A nanobody against Streptomyces alpha-amylase

The target is alpha-amylase from Streptomyces, possibly a single domain of it: MAVLTTAGAAAAAPAAGEGESAPGCVQYAATWRYTHVTNACDTAYRLTVEYTDGTAVPCRDAQPGATVTFPGYGPGGNGVLRVRLCQPPR

The starting binder is a nanobody, numbered sequentially along its chain: QVQLVESGGGLVQAGGSLRLSCAASGIISSINFRGWYRQAPGKERELVAGIALKNGLLYYADSVKGRFTISRDNAKNTVYLQMNSLKPEDTAVYYCAALVLGYTQSWYWGQGTQVTVSS

Predicted complex (target, then binder):
């Protein structure tokens, strides 16, 4: 019986369920060195990035039209899962 | 370049089960994350389940925890989504996704497969 054994690690990734995803007008491009996030919306947002290792980074304010920079995926291969809104849900 | 081919969608009654499959081909060595997303009409695409391949972390939406299970078969480069105890609110187009790290990060998507759960 061959079974994929990664189920135990799933309990360690709670950050993916927190907070609201940024709207589609917030776009990003992730490279090895940088993740550039552009707020193409008409509304200012406070934003963070969630990575495949389950972590997020300190929030940054992004005015309409602004591009803000976050860490890239680096040698650890820590890809970007999504851009998330920082404010607590109401 | 990564190609993803989904199968296993369909119509099922509430409480039933389906198993989705997603085979990957092409340059698959740089795939960093594989997952299933879904999109219901008028809603944004949401992550249903995923596997971070570098560290083995699994991701599940709260709405599917305990009912859906993601797994993989490395020999076939295939990811599965076992969907049990299906509810009408699970009705959506399900997309297989792969995150690839190159000079830039890119997402690759399958064509989507319809899952319809009748009450």
């Amino acid at each position: 019986m061959a079974v994929l054994t990664t189920a135990g690690a799933a309990a360690a990734a709670p950050a993916a369920g927190e907070g609201e995803s940024a709207p589609g007008c917030v776009q990003y491009a992730a490279t090895w060195r940088y993740t550039h996030v552009t707020n193409a919306c008409d509304t200012a947002y406070r934003l963070t990035v969630e990575y495949t290792d389950g972590t997020a980074v300190p929030c940054r304010d992004a005015q309409p039209g602004a591009t803000v920079t976050f860490p890239g995926y680096g040698p650890g291969g820590n890809g970007v899962l999504r851009v998330r809104l920082c404010q607590p849900p109401r | 370049q990564v190609q993803l081919v989904e199968s296993g969608g369909g119509l099922v009654q509430a409480g039933g089960s389906l198993r989705l499959s997603c085979a990957a081909s092409g340059i698959i060595s740089s795939i960093n994350f594989r997952g299933w997303y879904r999109q219901a009409p008028g809603k944004e695409r949401e992550l249903v389940a995923g596997i971070a391949l570098k560290n083995g972390l699994l991701y599940y939406a709260d709405s599917v925890k305990g009912r859906f299970t993601i797994s993989r078969d490395n020999a076939k480069n295939t990811v599965y989504l076992q969907m049990n105890s299906l509810k009408p609110e699970d009705t959506a187009v399900y997309y297989c996704a792969a995150l690839v790290l190159g000079y830039t990060q890119s997402w690759y998507w399958g064509q989507g497969t319809q899952v319809t759960v009748s009450s």

All structures and binding outcomes here are computational predictions, and none comes from an assay.

The first trial makes the change Q105W in the binder's CDR3, and the probable result is a large impairment relative to the starting design, which serves as the baseline. Gln105 hydrogen-bonds to the target's Tyr28 and to the backbone of Val80, pairs backbone to backbone with Ala30, and lies against Ala30 and Val80. With tryptophan there, the complex cannot be modelled reliably. A rigid indole probably cannot fit where the slender amide does or reproduce its hydrogen bonds.

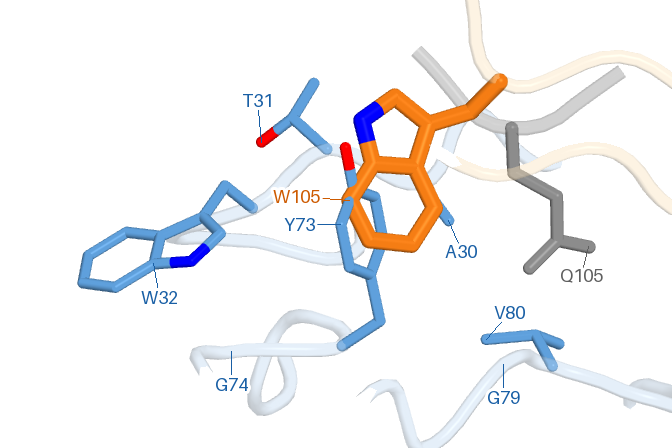
Q105W laid onto the earlier pose near the target's Ala30, Tyr73 and Val80, with the old side chain gray, the new one orange and target residues blue. These views use one predicted model apiece and draw its polar contacts as dashes; the text follows the consensus of the predictions, so the two can differ.

The variant A52F, in CDR2, has a predicted affinity far below the baseline's. The binder's Ala52 rests its methyl group on the target's Thr52, whereas the phenylalanine variant finds no dependable placement. A broad, stiff ring close to the backbone may be hard to accommodate against the threonine.

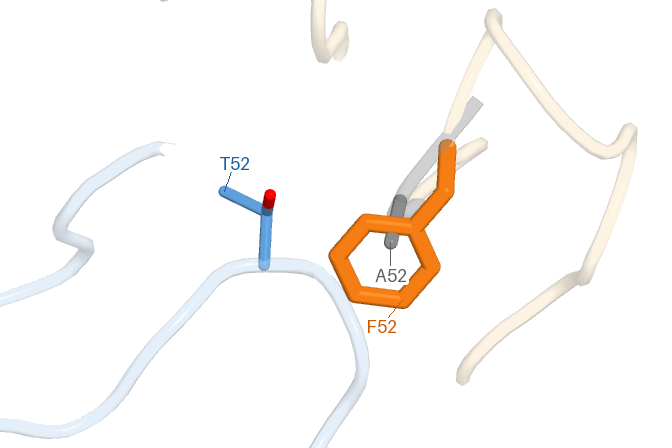
A52F beside the target's Thr52.

For the variant combining K54L and L58Q, both in CDR2, we would expect weaker binding than the baseline's. The binder's Lys54 lies against the target's Gly76, which the shorter leucine only grazes. Position 58 has no lasting contact as either leucine or glutamine. The lost reach of the lysine is a plausible cause, although the two changes cannot be judged separately.

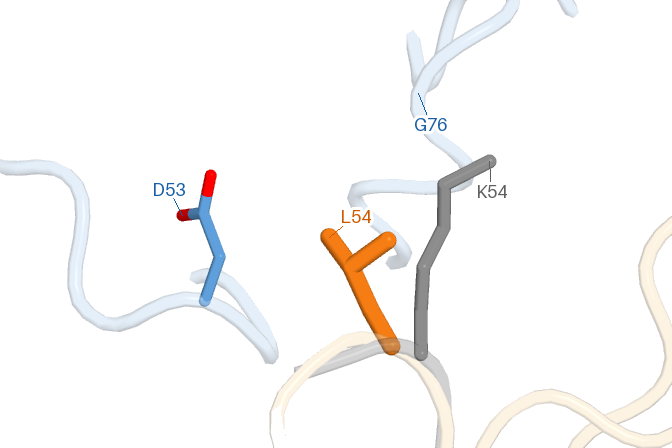
K54L near the target's Asp53 and Gly76, with the old binder laid onto the new pose.

The next trial pairs L58I with Y59G in CDR2, a probable impairment. The binder's Tyr59 hydrogen-bonds to the backbone of the target's Thr52 and Gly54 and leans on Leu81. Glycine keeps none of these contacts, position 58 stays out of the interface, and the binder shifts. Removing a side chain that supplies both polar and nonpolar contacts is the likelier explanation, though it is not tested alone.

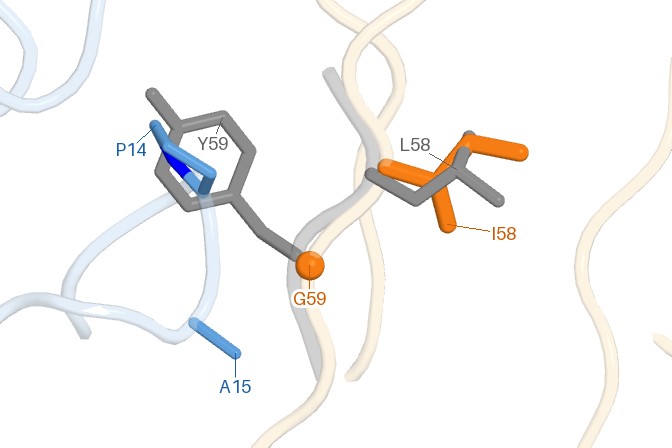
Y59G and L58I, with the old binder laid onto the new pose and the target's Pro14 and Ala15 drawn.

With N55R and G56H together in CDR2, predicted affinity is similar to the baseline's. The binder's Asn55 merely brushes the target's Thr52 and Asp53. Arginine settles against Asp53 and forms a salt bridge with it, while position 56 makes no persistent contact before or after. The binder moves as well, and the new charge pair brings no evident net gain.

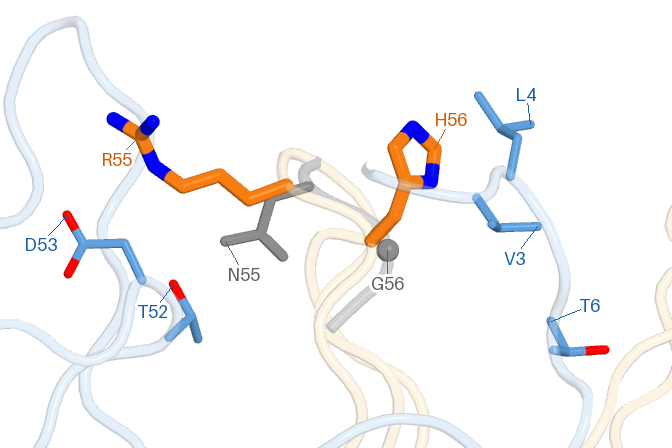
N55R and G56H with the target's Thr52 and Asp53, along with Val3, Leu4 and Thr6.

For N55K alone, we would expect binding on par with the baseline's. Lysine also turns the faint contact of Asn55 into packing and a salt bridge with the target's Asp53. The pose shifts, and the binder's Tyr59 loses its hydrogen bond to the target's Gly54. Two different cations have now reached this aspartate without benefit, perhaps because an exposed salt bridge barely repays the cost of displacing water and rearranging its neighbors.

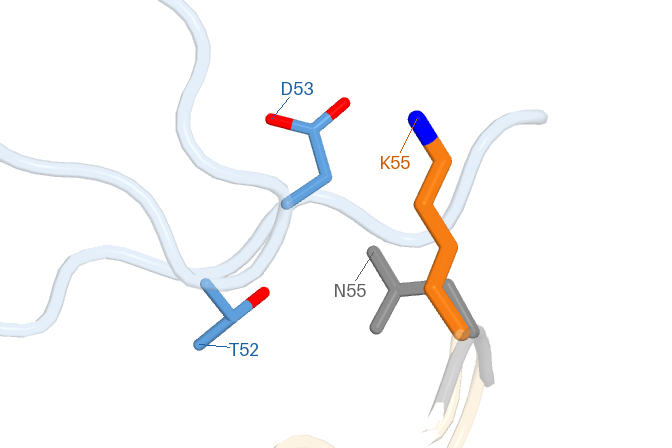
N55K beside the target's Thr52 and Asp53.

Combining L58N in CDR2 with L99E in CDR3 probably impairs binding severely. The binder's Leu99 sits on the target's Gly79, while Leu58 has no regular partner. The variant yields no trustworthy pose, so its contacts cannot be read. Placing a carboxylate at a nonpolar contact could be costly, since it would shed water without gaining a countercharge, but the asparagine may share the blame.

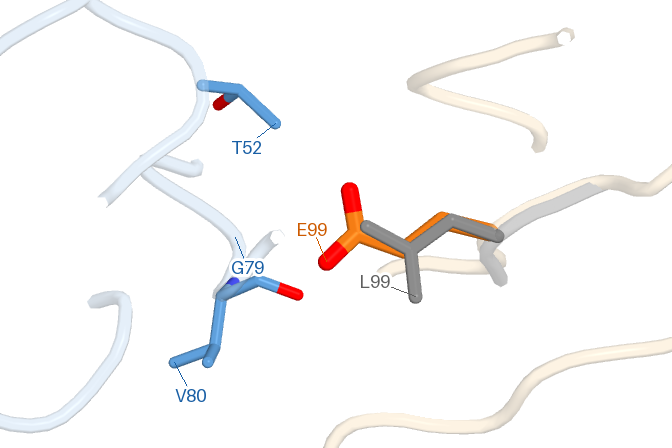
L99E laid onto the earlier pose near the target's Thr52, Gly79 and Val80.

The CDR2 variant L57K has a computed affinity close to the baseline's. The binder's Leu57 touches the target's Asp53. In a shifted pose, lysine lies along both Asp53 and Gly54 but forms no salt bridge. Its methylene groups apparently substitute for the leucine, and its charge adds little.

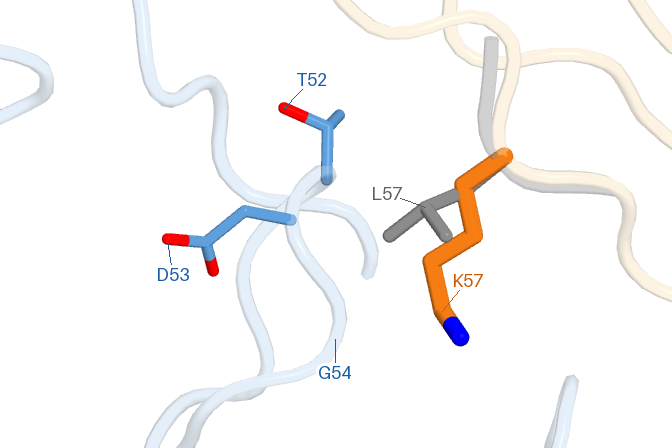
L57K near the target's Thr52, Asp53 and Gly54, with the old binder laid onto the new pose.

For L58P, we would expect binding much like the baseline's. Neither residue at this CDR2 position holds on to the target, yet the binder repositions. Its framework residue Glu44 gains a hydrogen bond to the backbone of the target's Gly24, and Leu47 meets the target's Leu81. The binder's Tyr59 gives up both hydrogen bonds and rests on the target's Gly17. The gains and losses seem to cancel, which illustrates how a residue outside the interface can rearrange it without improving it.

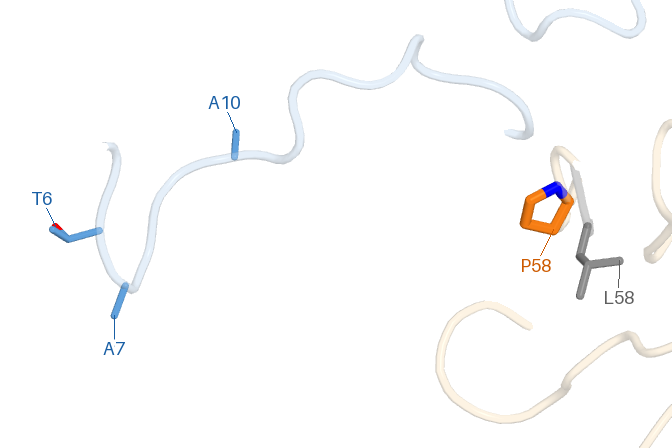
L58P with the target's Thr6, Ala7 and Ala10.

The change L99I in CDR3 is a probable improvement. Where leucine sits on the target's Gly79, isoleucine makes light contact with Thr52, Val80 and Leu81 in an altered pose. These slight contacts do not by themselves explain the gain. Isoleucine keeps the position nonpolar but branches nearer the backbone, which may steady the loop or suit this surface better. L99I is carried forward into the new baseline.

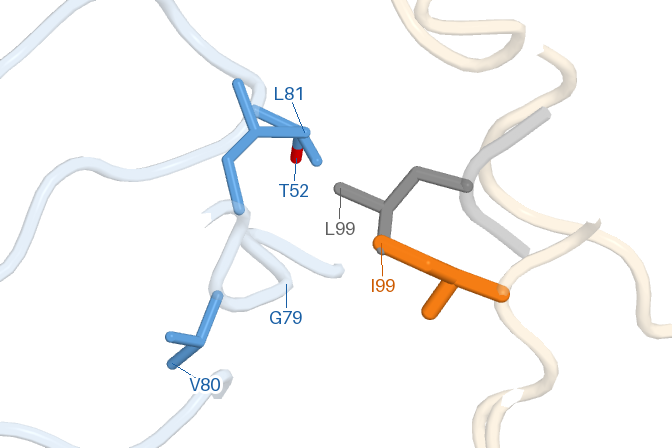
L99I among the target's Thr52, Gly79, Val80 and Leu81.

The CDR3 variant W107Y has a lower predicted affinity than this baseline. The binder's Trp107 hydrogen-bonds to the target's Tyr28 and covers Leu81. Tyrosine keeps the bond to Tyr28 but trades the packing for a hydrogen bond to the backbone of Leu81. As the binder shifts, its Leu101 reaches the target's Gly79, but three hydrogen bonds disappear: from the binder's Asn32 in CDR1, Tyr59 and Gln105 to the target's Thr52, Gly54 and Tyr28, respectively. The larger indole may help to hold the pose on which those bonds depend.

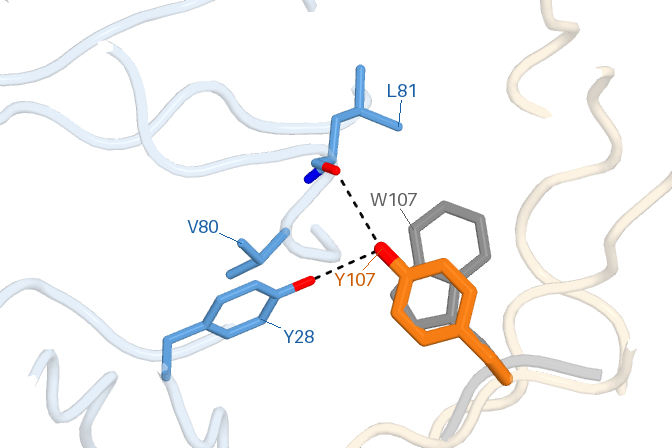
W107Y beside the target's Tyr28, Val80 and Leu81.

For G102L in CDR3, we would expect binding about equal to the baseline's. The binder's Gly102 hydrogen-bonds to the target's Tyr73 through its backbone, and leucine does the same. The pose adjusts and the binder's Gln105 picks up contact with the target's Gly79. The added side chain finds no partner of its own, which suggests that the main chain does the work here.

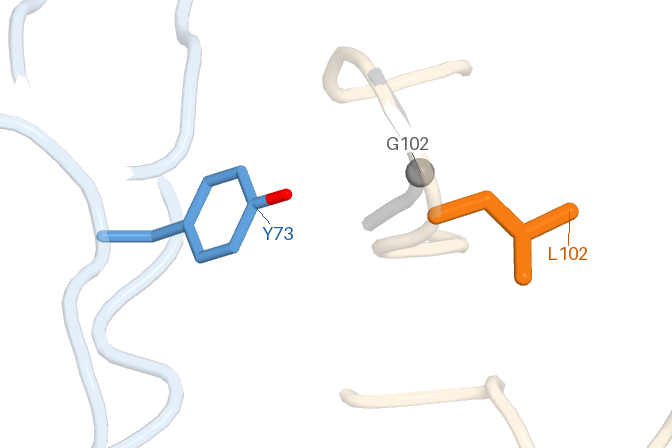
G102L near the target's Tyr73, with the old binder laid onto the new pose.

Q105W is tried again, now alongside Ile99, and probably causes a large impairment. The binder's Gln105 still bonds to the target's Tyr28, Ala30 and Val80 in the baseline, and tryptophan again leaves the complex without a credible pose. The same result in two backgrounds points to a local requirement for the glutamine's shape or polarity.

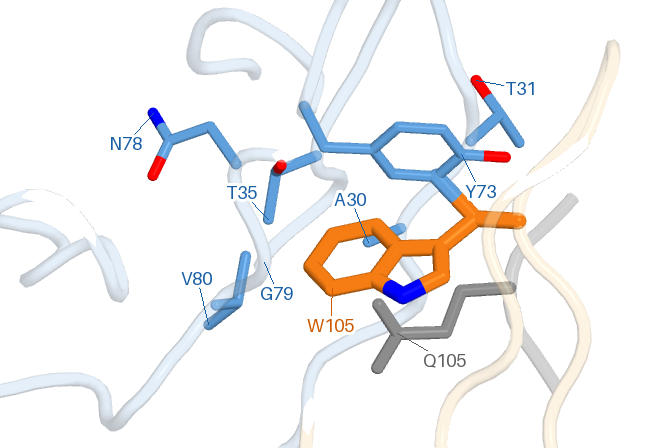
Q105W near the target's Ala30, Thr31, Tyr73 and Val80.

The variant with A52R in CDR2 and L101P in CDR3 has a higher predicted affinity than the baseline. Alanine touches only the target's Thr52, but arginine stretches across Thr52, Asp53 and Gly54 and forms a salt bridge with Glu50. The position thus accepts a large residue, perhaps because this one is flexible and has a charged partner. Pro101 keeps the leucine's contact with the target's Gly77, loses that with Tyr73, and may stiffen the loop.

The binder also moves. Its Asn32 now packs against the target's Thr52, and its framework residues Glu44 and Leu47 engage the target's Gly24 and Leu81. Meanwhile the binder's Leu57 draws back from the target's Asp53, and Tyr59 loses both hydrogen bonds. The arginine's contacts offer an attractive explanation, but the credit belongs to the pair of changes, and both enter the new baseline.

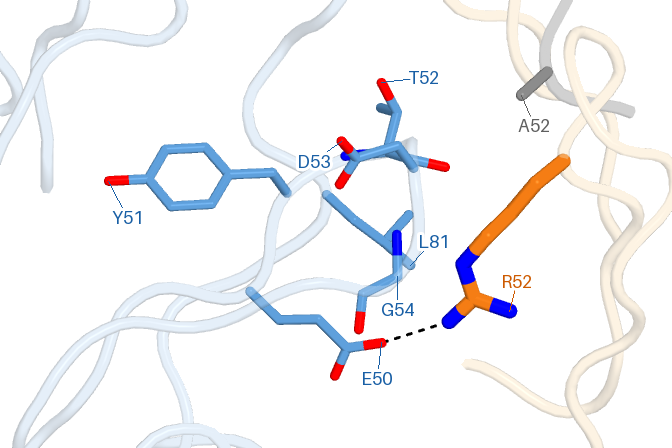
A52R among the target's Glu50, Thr52, Asp53 and Gly54.

For T104N with Q105V, both in CDR3, we would expect binding far weaker than the baseline's. The binder's Thr104 only skims the target's Ala30, Thr31 and Tyr73. Gln105, in the current pose, hydrogen-bonds to Tyr73 through its own backbone, bonds to the backbone of Val80, and lies on Gly79 and Val80. The variant cannot be placed with confidence. Valine lacks both the reach and the amide of glutamine, and is the likelier culprit given the tryptophan results, though T104N may contribute.

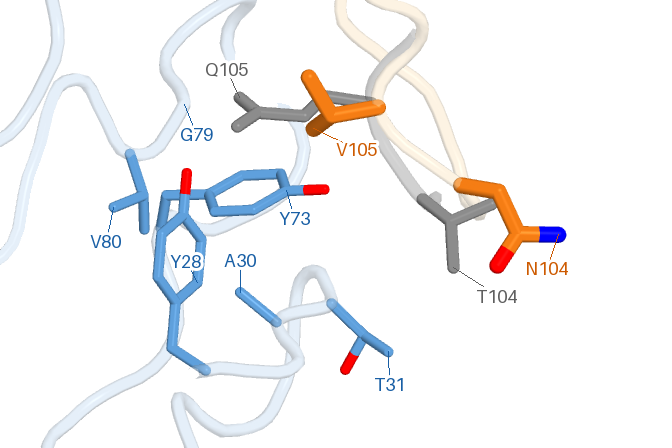
Q105V and T104N laid onto the earlier pose near the target's Ala30, Thr31, Tyr73 and Val80.

R52K and L57Y together in CDR2 amount to a probable large impairment. Lysine retains the salt bridge to the target's Glu50, packs against Glu50 and Thr52, and bonds to the backbone of Tyr51, but no longer covers Asp53 and Gly54. Tyr57 loses even the leucine's faint contact with Asp53. Elsewhere the binder's Gln105 meets the target's Tyr73, while its Leu47, Gly102 and Tyr103 lose contacts with the target's Leu81, Trp32 and Thr31, respectively. Keeping the charge pair is evidently not enough. The flat guanidinium of arginine may matter, or the tyrosine may disturb the fit.

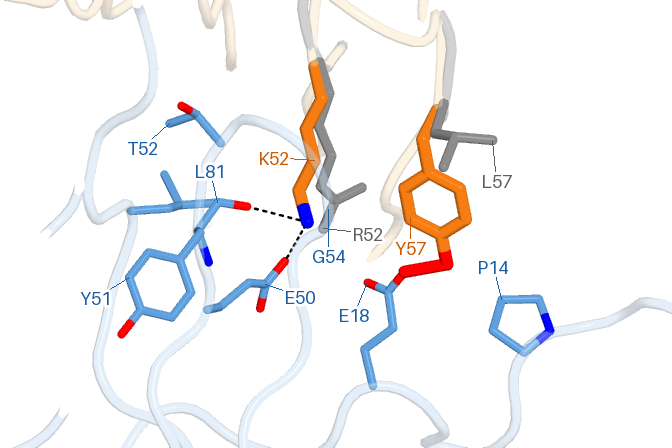
R52K and L57Y near the target's Glu50, Tyr51, Thr52 and Gly54, with the old binder laid onto the new pose.

With N55G in CDR2 and P101S in CDR3, computed affinity falls far below the baseline's. The binder's Asn55 now hydrogen-bonds to the backbone of the target's Asp53, a link that glycine forfeits. Serine exchanges the proline's contact with the target's Gly77 for contact with Tyr73 and a bond to the backbone of Asn78. The binder's Asn32 switches its bond from the target's Thr52 to Asn78, and Thr104 and Gln105 gain backbone bonds to Tyr73 and Ala30. However, the binder's Gly102 loses its bond to the target's Trp32, and Tyr103 leaves Thr31. Both changes add flexibility, which may cost more than the new bonds return.

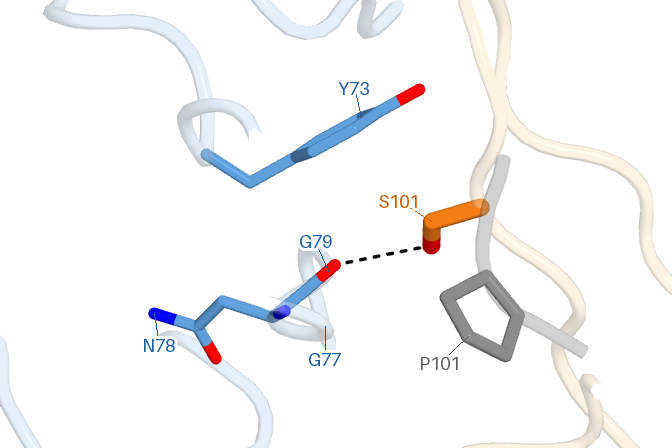
P101S near the target's Tyr73, Gly77, Asn78 and Gly79.

For Y103L in CDR3, we would expect much weaker binding than the baseline's. The binder's Tyr103 lies against the target's Thr31 and Trp32, and its backbone bonds to Trp32 and Tyr73. Leucine preserves those bonds and the contact with Trp32 but does not reach Thr31. The binder's Gln105 gains packing on the target's Tyr73, while Gly102 loses its bond to Trp32. This single change suggests that the aromatic side chain braces the loop in a way a smaller aliphatic one cannot.

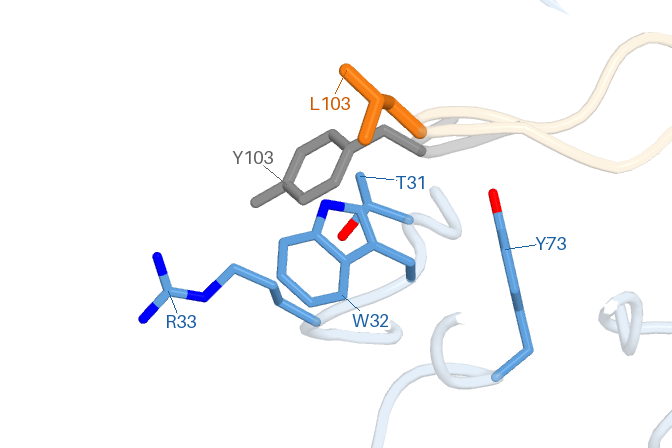
Y103L beside the target's Thr31, Trp32, Arg33 and Tyr73.

The best design overall carries A52R, L99I and L101P. It is predicted to bind far better than the starting nanobody, and its interface is modelled with confidence.

Its sequence is: QVQLVESGGGLVQAGGSLRLSCAASGIISSINFRGWYRQAPGKERELVAGIRLKNGLLYYADSVKGRFTISRDNAKNTVYLQMNSLKPEDTAVYYCAAIVPGYTQSWYWGQGTQVTVSS

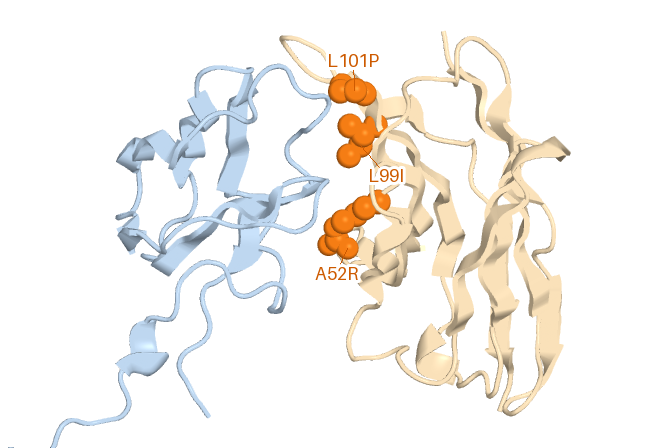
The whole final complex, with the target pale blue, the binder pale orange and the side chains that differ from the start shown as orange spheres.

The predictions favor a binder whose CDR3 lies closely along the target's Thr31, Trp32, Tyr73 and the stretch from Gly77 to Leu81. That calls for a slim, polar glutamine at binder position 105, an aromatic tyrosine at 103, and a backbone at 102 and 103 free to hydrogen-bond. Position 99 favors nonpolar isoleucine against the target's Thr52 and Leu81. Arginine at binder position 52, reaching the target's Glu50, is favored in combination with proline at 101. The binder's Asn32 and Asn55 supply further hydrogen bonds, Phe33 and Leu47 cover the target's Leu81, and Glu44 holds the backbone of Gly24. Lys54, Tyr59 and Trp107 are worth retaining in the binder, on evidence from earlier poses.

The predictions disfavor tryptophan at binder position 105, phenylalanine at 52 and leucine at 103. Less certainly, since these changes come in pairs, they argue against valine at 105, lysine at 52, an acid at 99 and more flexible residues at 55 and 101. Extra positive charge near the target's Asp53 brings no predicted gain, and the variants that loosen the binder's hold on the target's Thr31 and Trp32 all fare far worse, whatever contacts they add elsewhere.